Target, the class Ib ribonucleoside-diphosphate reductase assembly flavoprotein NrdI from Bacillaceae: MLIVAYASLTGNVRRFIASLDGFESIEISSDTVIKSPFVLITYTTGKGQTPREVVHFLERGDNSKNLKGVIGSGNRNWGRNFCKGAKSVSSFYNVPLIHEFEMSGSLDDISIVTDKLKELKGRCKIDKMDTTE

Starting minibinder: NEPDTEEERLLAEDFRRISRLFRRMLREGRSSAYEVRKAFQAARFYAQQLSEFEAIRRELEELRRLYQ

A model of the two together, with the target as the first chain:
């Protein structure tokens, strides 16, 4: 099972998640523990920082061992800092930056992310659950 | 134009807390290598968010020396 973990400040990521069908999602807090493979969707804050709740969540216990990729929500007005919160996660934990979208995302963004998550979910399912005997 | 000073302040408190924990782990010698490595990893990630602050960079460099 692949979980979509997310952080949202002003509702942009939350609205994107609401349009993303077929996935169990969890809005993270500093106390969240996820023991299944997951993808993180996060915004950027401050001067290009990963949000504090995301930093806490990823460093809590072994959560980061289950991180399979990250998706960024951002604002192009930030220039070089566009989606830097997600890029920072991707580079530090050495996981794919799957997709970047502006604000709450377009229909194209939903379609692209849905396809990539289905592909990733298939891999996780085969890896863990293929016990035919 | 101004960074979220509350966010930066809270991240700095988190970094200081993990730095104190890491130093305590080394002093007491009761933590596993895995636990020490996790604490150092956390310190690095918090510091990455605060890389523009000289005091944070200086403390991380000291932790790195202690970690060897």
């Amino acid at each position: 099972m692949l979980i979509v973990a997310y952080a949202s400040l002003t509702g942009n990521v939350r609205r994107f998640i609401a349009s993303l069908d077929g996935f169990e999602s969890i809005e993270i807090s500093s106390d969240t523990v996820i023991k299944s493979p997951f993808v993180l969707i996060t915004y950027t804050t401050g001067k290009g920082q990963t949000p504090r709740e995301v930093v806490h969540f990823l460093e809590r216990g072994d959560n980061s061992k289950n991180l399979k990729g990250v998706i960024g929500s951002g604002n192009r007005n930030w220039g070089r800092n566009f989606c830097k919160g997600a890029k920072s996660v991707s580079s530090f934990y050495n996981v794919p930056l799957i997709h970047e979208f502006e604000m709450s995302g377009s229909l194209d963004d939903i379609s692209i992310v849905t396809d990539k998550l289905k592909e990733l979910k298939g891999r996780c399912k085969i890896d863990k659950m293929d016990t035919t005997e | 134009n101004e960074p979220d000073t509350e966010e930066e302040r809270l991240l700095a408190e988190d970094f200081r807390r993990i730095s104190r924990l890491f130093r305590r782990m080394l002093r007491e010698g009761r933590s596993s290598a895995y636990e020490v490595r996790k604490a150092f990893q956390a310190a690095r990630f918090y510091a990455q968010q605060l890389s523009e602050f000289e005091a944070i960079r200086r403390e991380l460099e000291e932790l790195r020396r202690l970690y060897q």

All structures and binding effects described here were computed, not measured.

## Round 1: position 48

Binder glutamine 48, which hydrogen-bonded from helix 2 to target Ser88, was mutated to leucine. The variant outperformed the starting design in silico and became the running best. Leu48 rested against target Phe92, suggesting that a nonpolar contact with this ring was worth more than the hydrogen bond.

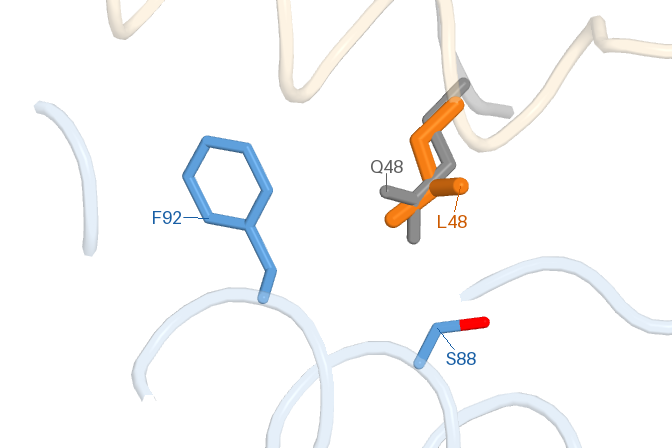
Glutamine 48 to leucine beside target Ser88 and Phe92, with the old side chain gray, the new one orange and target residues blue. Dashes in these pictures mark polar contacts in a single prediction; the discussion ignores those that don't recur across predictions.

## Round 2: positions 22 and 61

The mutations were phenylalanine 22 to leucine in helix 1 and glutamate 61 to alanine in helix 3; neither original residue had steady target contact. The pair outperformed the running best in silico and was kept. Neither new residue engaged the target, but binder Lys38 and Gln41 gained contacts with target Glu59. The benefit was probably indirect and could not be assigned to either mutation.

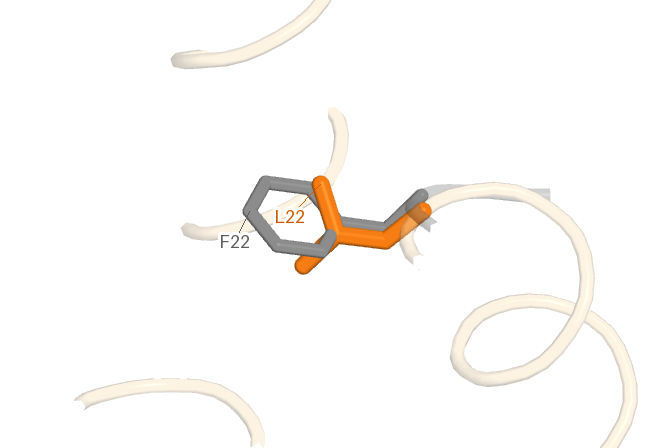
Phenylalanine 22 to leucine, with no target residue near enough to draw.

## Round 3: positions 7 and 14

Helix 1 received glutamate 7 to isoleucine and aspartate 14 to asparagine. Glu7 had touched target Thr45 and Gly46 and hydrogen-bonded to the backbone of target Arg52, whose side chain formed a salt bridge with Asp14. In silico, the variant underperformed the running best by a wide margin. It could not be placed reliably on the target, perhaps because Arg52 lost these acidic partners together.

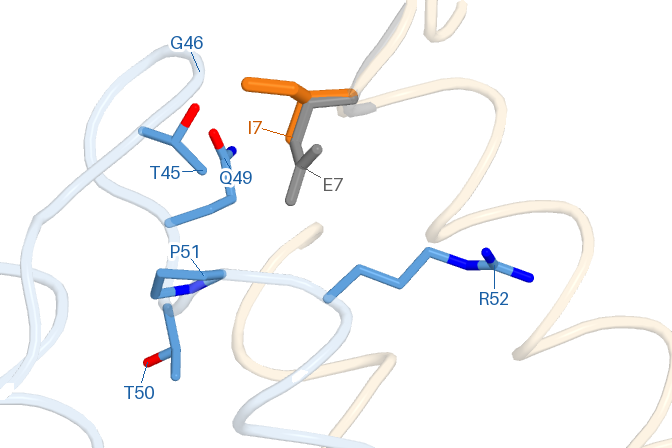
Glutamate 7 to isoleucine, overlaid on the earlier pose near target Thr45, Gly46 and Arg52.

## Round 4: positions 10 and 21

Leucine 10 to glycine was paired with leucine 21 to glutamate, both in helix 1. Leu10 had lain against target Arg52, while Leu21 had no lasting contact. This variant far outperformed the running best in silico, and both mutations were carried forward.

The Gly10 backbone hydrogen-bonded to Arg52, which also gained a salt bridge with binder Glu13. Binder Leu11 reached target Val55, and binder Arg17 replaced Lys38 as the salt-bridge partner of target Glu59, although Glu21 put a like charge nearby. Glycine usually destabilizes a helix, but here removing a side chain may have let helix 1 settle closer.

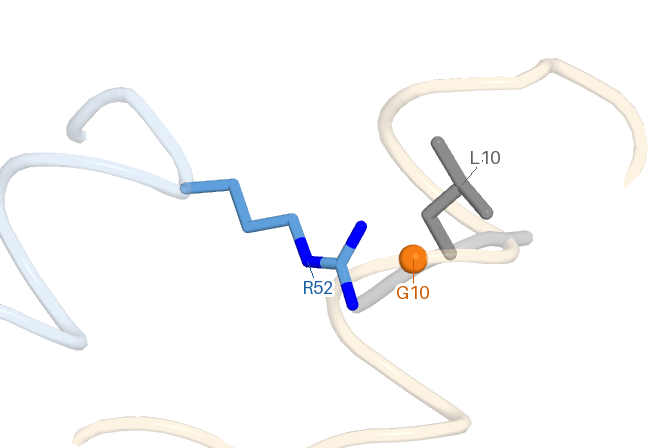
Leucine 10 to glycine beside target Arg52.

## Round 5: position 40

Phenylalanine 40, a helix 2 residue without steady target contact, was mutated to histidine. The result underperformed the running best in silico. His40 also stayed off the target, yet the contacts of binder Leu11 with target Val55 and binder Arg17 with target Glu59 disappeared. Phenylalanine may have supported the binder's own fold.

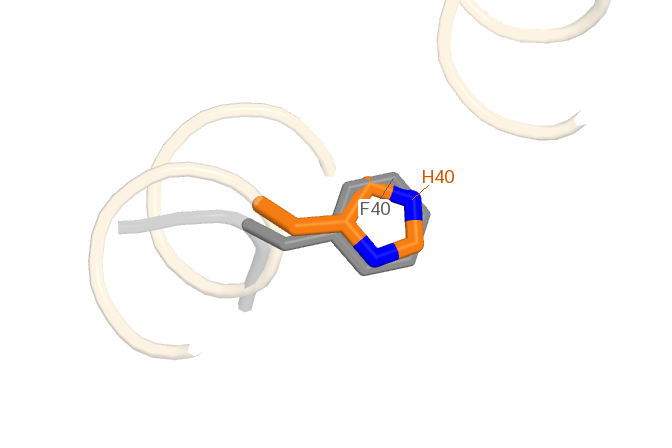
Phenylalanine 40 to histidine, with no target residue within drawing range.

## Round 6: positions 14 and 48

This round combined aspartate 14 to serine with leucine 48 to glutamine. Asp14 had formed a salt bridge with target Arg52, and Leu48 by now only grazed target Ser88 and Phe92. The combination heavily underperformed the running best in silico. Gln48 grazed the same residues, while Ser14 scarcely reached Arg52 and binder Glu13 lost its salt bridge too. Weaker charge pairing was a likely cause, though undoing round 1 may have contributed.

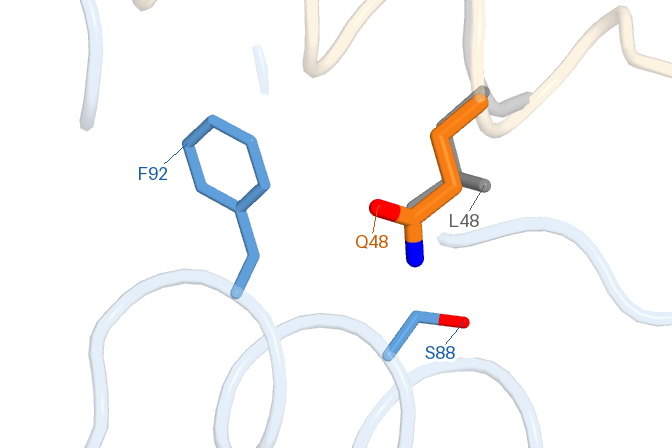
Leucine 48 to glutamine near target Ser88 and Phe92.

## Round 7: positions 14 and 45

Aspartate 14 to glutamine came with phenylalanine 45 to aspartate. Asp14 had paired with target Arg52, while Phe45 in helix 2 sat among target Thr50, Val55, Ser88, Val89, Phe92 and Tyr93. The variant underperformed the running best severely in silico. No trustworthy bound arrangement emerged. Putting a charge into a largely nonpolar pocket and removing a salt bridge were both plausible causes.

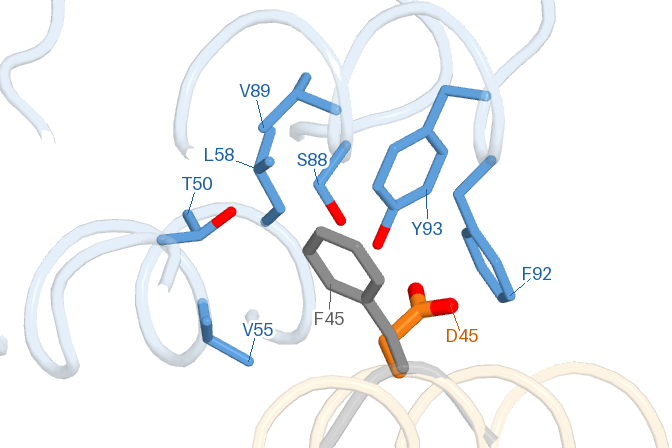
Phenylalanine 45 to aspartate, overlaid on the earlier pose among target Val55, Val89, Phe92 and Tyr93.

## Round 8: positions 34 and 52

The binder received tyrosine 34 to glutamine in helix 2 and glutamate 52 to leucine in a loop. Tyr34 had hydrogen-bonded to target Asp62 and Lys65 and leaned on the latter; Glu52 had brushed target Lys47. In silico, the pair greatly underperformed the running best. Gln34 hardly reached Lys65, Leu52 had no stable contact, and binder Ala42 and Tyr46 lost interactions with target Glu59. Losing the tyrosine seemed the likelier cause, but it was not tested alone.

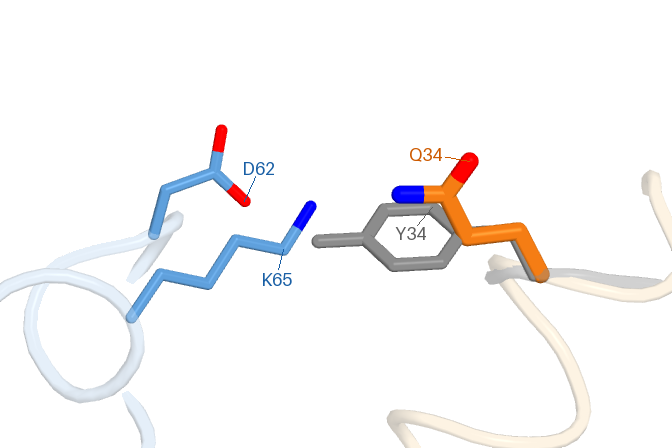
Tyrosine 34 to glutamine near target Asp62 and Lys65.

## Round 9: position 48

Leucine 48, in light contact with target Ser88 and Phe92, was mutated to tyrosine. This design underperformed the running best in silico. Tyr48 pressed more fully on both residues, but salt bridges from binder Glu8 to target Lys47 and binder Arg17 to target Glu59 were lost. The larger ring may have shifted the binder, making leucine the better compromise of size and nonpolar character.

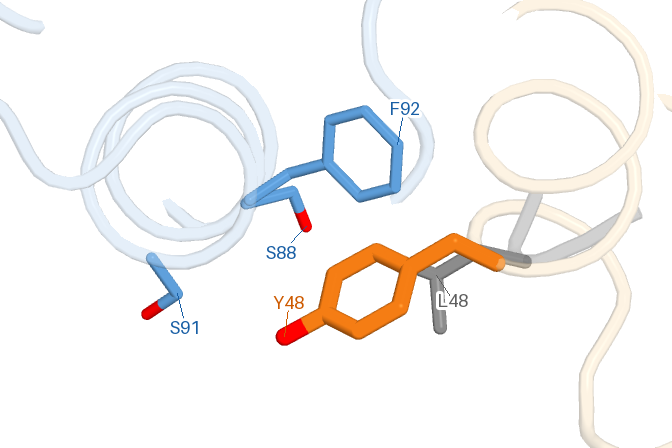
Leucine 48 to tyrosine beside target Ser88, Ser91 and Phe92.

## Round 10: position 10

Glycine 10, whose backbone hydrogen-bonded to target Arg52, was returned to leucine. The reversal underperformed the running best in silico by a large margin. Leu10 again lay on Arg52, while binder Glu13 lost its salt bridge and binder Leu11 left target Val55. This isolated Gly10 as important to the round 4 gain, probably because it left room around Arg52.

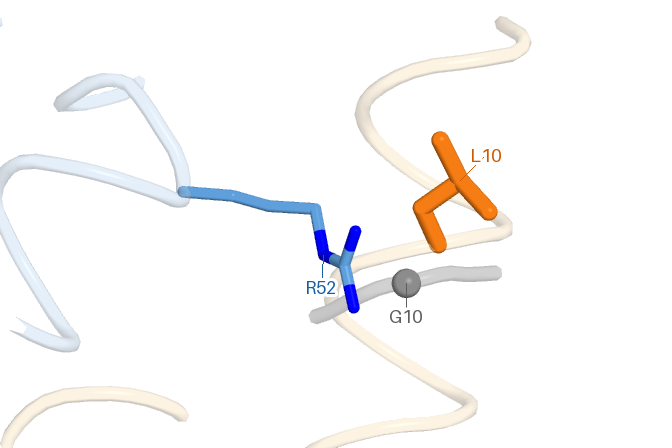
Glycine 10 to leucine beside target Arg52.

## Round 11: position 45

Phenylalanine 45, seated in the target pocket around Val55 and Phe92, was mutated to isoleucine. In silico, isoleucine underperformed the running best. It kept contact with Val55 and Phe92 but not with target Thr50, Ser88, Val89 or Tyr93. Being nonpolar was apparently not enough without the reach of the ring.

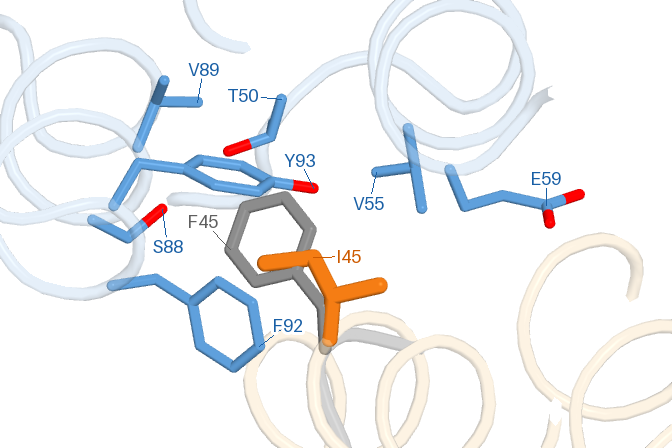
Phenylalanine 45 to isoleucine among target Thr50, Val55, Val89, Phe92 and Tyr93.

## Round 12: positions 43 and 46

Helix 2 received alanine 43 to leucine and tyrosine 46 to leucine. Ala43 had no regular target contact, whereas Tyr46 lay against target Val55 and Glu59 and hydrogen-bonded to the latter. Together the mutations underperformed the running best in silico. Leu43 stayed off the target, Leu46 retained only Val55, and binder Gly10 lost its bond to target Arg52. The missing tyrosine hydroxyl or the extra bulk at 43 could have been responsible.

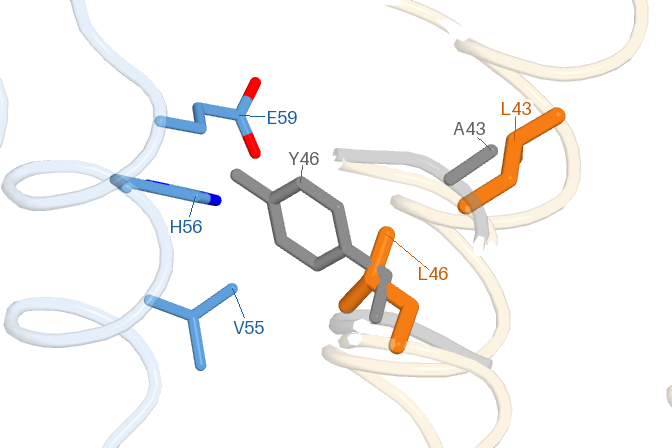
Tyrosine 46 to leucine and alanine 43 to leucine, with target Val55, His56 and Glu59.

## Round 13: positions 10 and 44

Glycine 10 to glutamine was tried with arginine 44 to glutamate. The Gly10 backbone had bonded to target Arg52, and Arg44 in helix 2 had rested on target Phe92. The variant underperformed the running best in silico. Both new side chains touched those same partners, but the backbone bond and binder Glu13's salt bridge were gone. Crowding at position 10 would fit round 10, although the charge reversal at 44 may also have mattered.

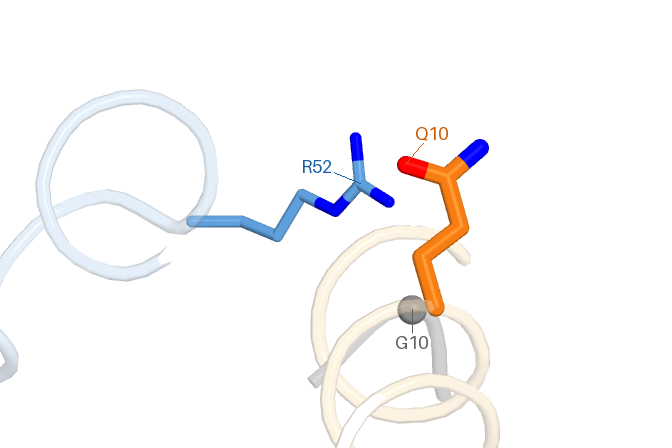
Glycine 10 to glutamine beside target Arg52.

## Round 14: position 41

Glutamine 41 in helix 2, which only skimmed target Phe92, was mutated to phenylalanine. The variant roughly matched the running best in silico and was not adopted. Phe41 lay against target Phe92 and Tyr93; the contacts did not explain why this brought no gain.

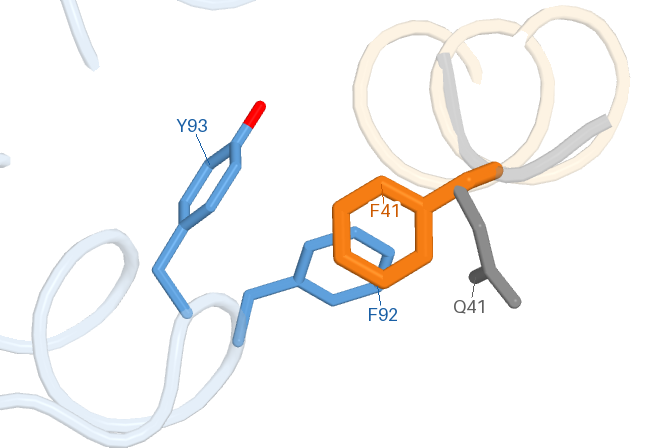
Glutamine 41 to phenylalanine beside target Phe92 and Tyr93.

## Round 15: positions 17 and 45

The mutations were arginine 17 to glutamate and phenylalanine 45 to tyrosine. Arg17 had formed a salt bridge from helix 1 to target Glu59, and Phe45 had occupied the pocket. In silico, this pairing underperformed the running best. Tyr45 kept the pocket contacts and added hydrogen bonds to target Thr50, Ser88 and the Val89 backbone, but binder Glu17 and Tyr46 did not engage Glu59. That loss, or the cost of burying a hydroxyl, may have outweighed the new bonds.

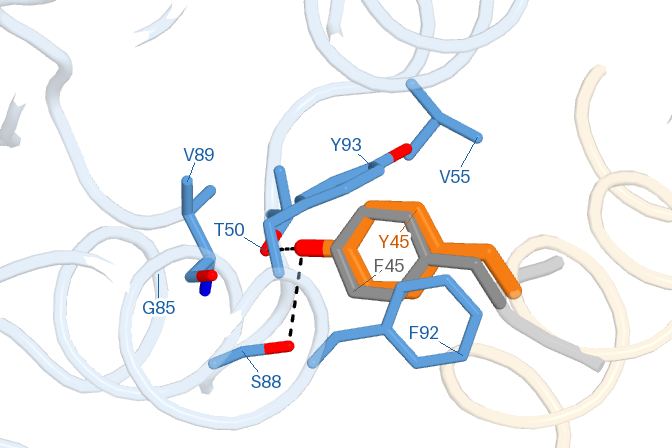
Phenylalanine 45 to tyrosine among target Thr50, Ser88, Val89 and Phe92.

## Round 16: positions 34 and 46

Tyrosine 34 to histidine accompanied tyrosine 46 to leucine. Tyr34 had engaged target Asp62 and Lys65, and Tyr46 target Val55 and Glu59. The double mutant underperformed the running best in silico. His34 made no persistent contact, and Leu46 again kept only Val55. The shorter side chains probably could not replace the tyrosines' hydrogen bonds, though their separate costs remained unknown.

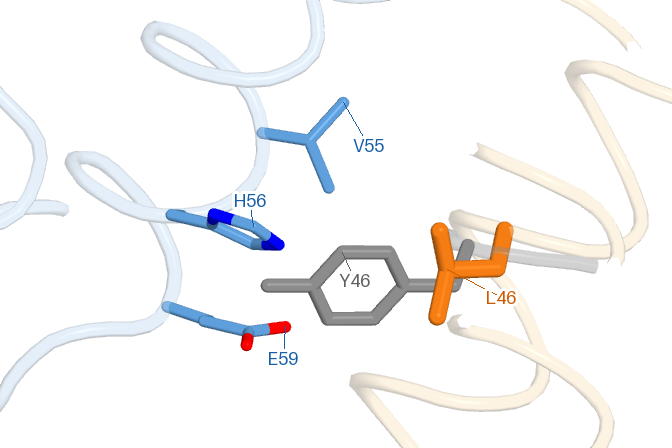
Tyrosine 46 to leucine near target Val55, His56 and Glu59.

## What the predictions favored

The best design overall came from round 4 and far outperformed the start in silico. It carried glutamine 48 to leucine, phenylalanine 22 to leucine, glutamate 61 to alanine, leucine 10 to glycine and leucine 21 to glutamate.

Final sequence: NEPDTEEERGLAEDFRRISRELRRMLREGRSSAYEVRKAFQAARFYALQLSEFEAIRRELAELRRLYQ

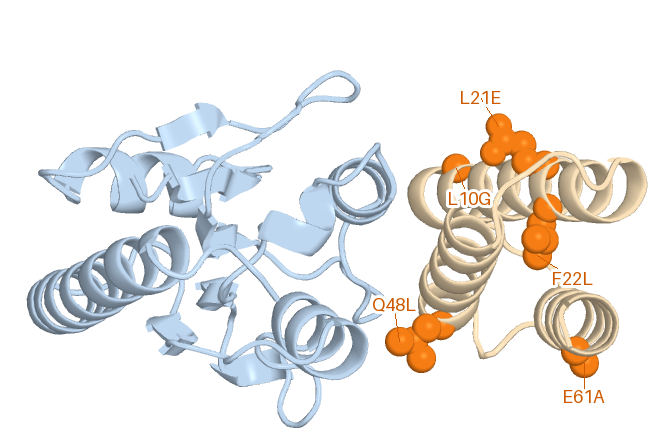
The final complex, with the target pale blue, the binder pale orange and side chains that differ from the start as orange spheres.

On binder helix 1, the predictions favored space and negative charge around target Arg52: glycine at 10, with Glu7, Glu13 and Asp14 nearby. Only the glycine was tested alone. Binder Leu11 on target Val55 and binder Arg17 paired with target Glu59 accompanied this arrangement.

On helix 2, they favored phenylalanine at 45 for the target pocket lined by Val55, Val89, Phe92 and Tyr93, and a medium-sized nonpolar leucine at 48. Paired mutations also pointed to tyrosines at 34 and 46, able both to pack and to hydrogen-bond around target Asp62, Lys65 and Glu59.

The predictions argued against bulk at binder position 10, isoleucine at 45, glutamine or tyrosine at 48, and histidine in place of Phe40, even though it lay off the interface. Combinations that removed Asp14 or put a charge at 45 were strongly disfavored. Extra local contacts did not ensure better predicted binding, especially when interactions elsewhere were lost.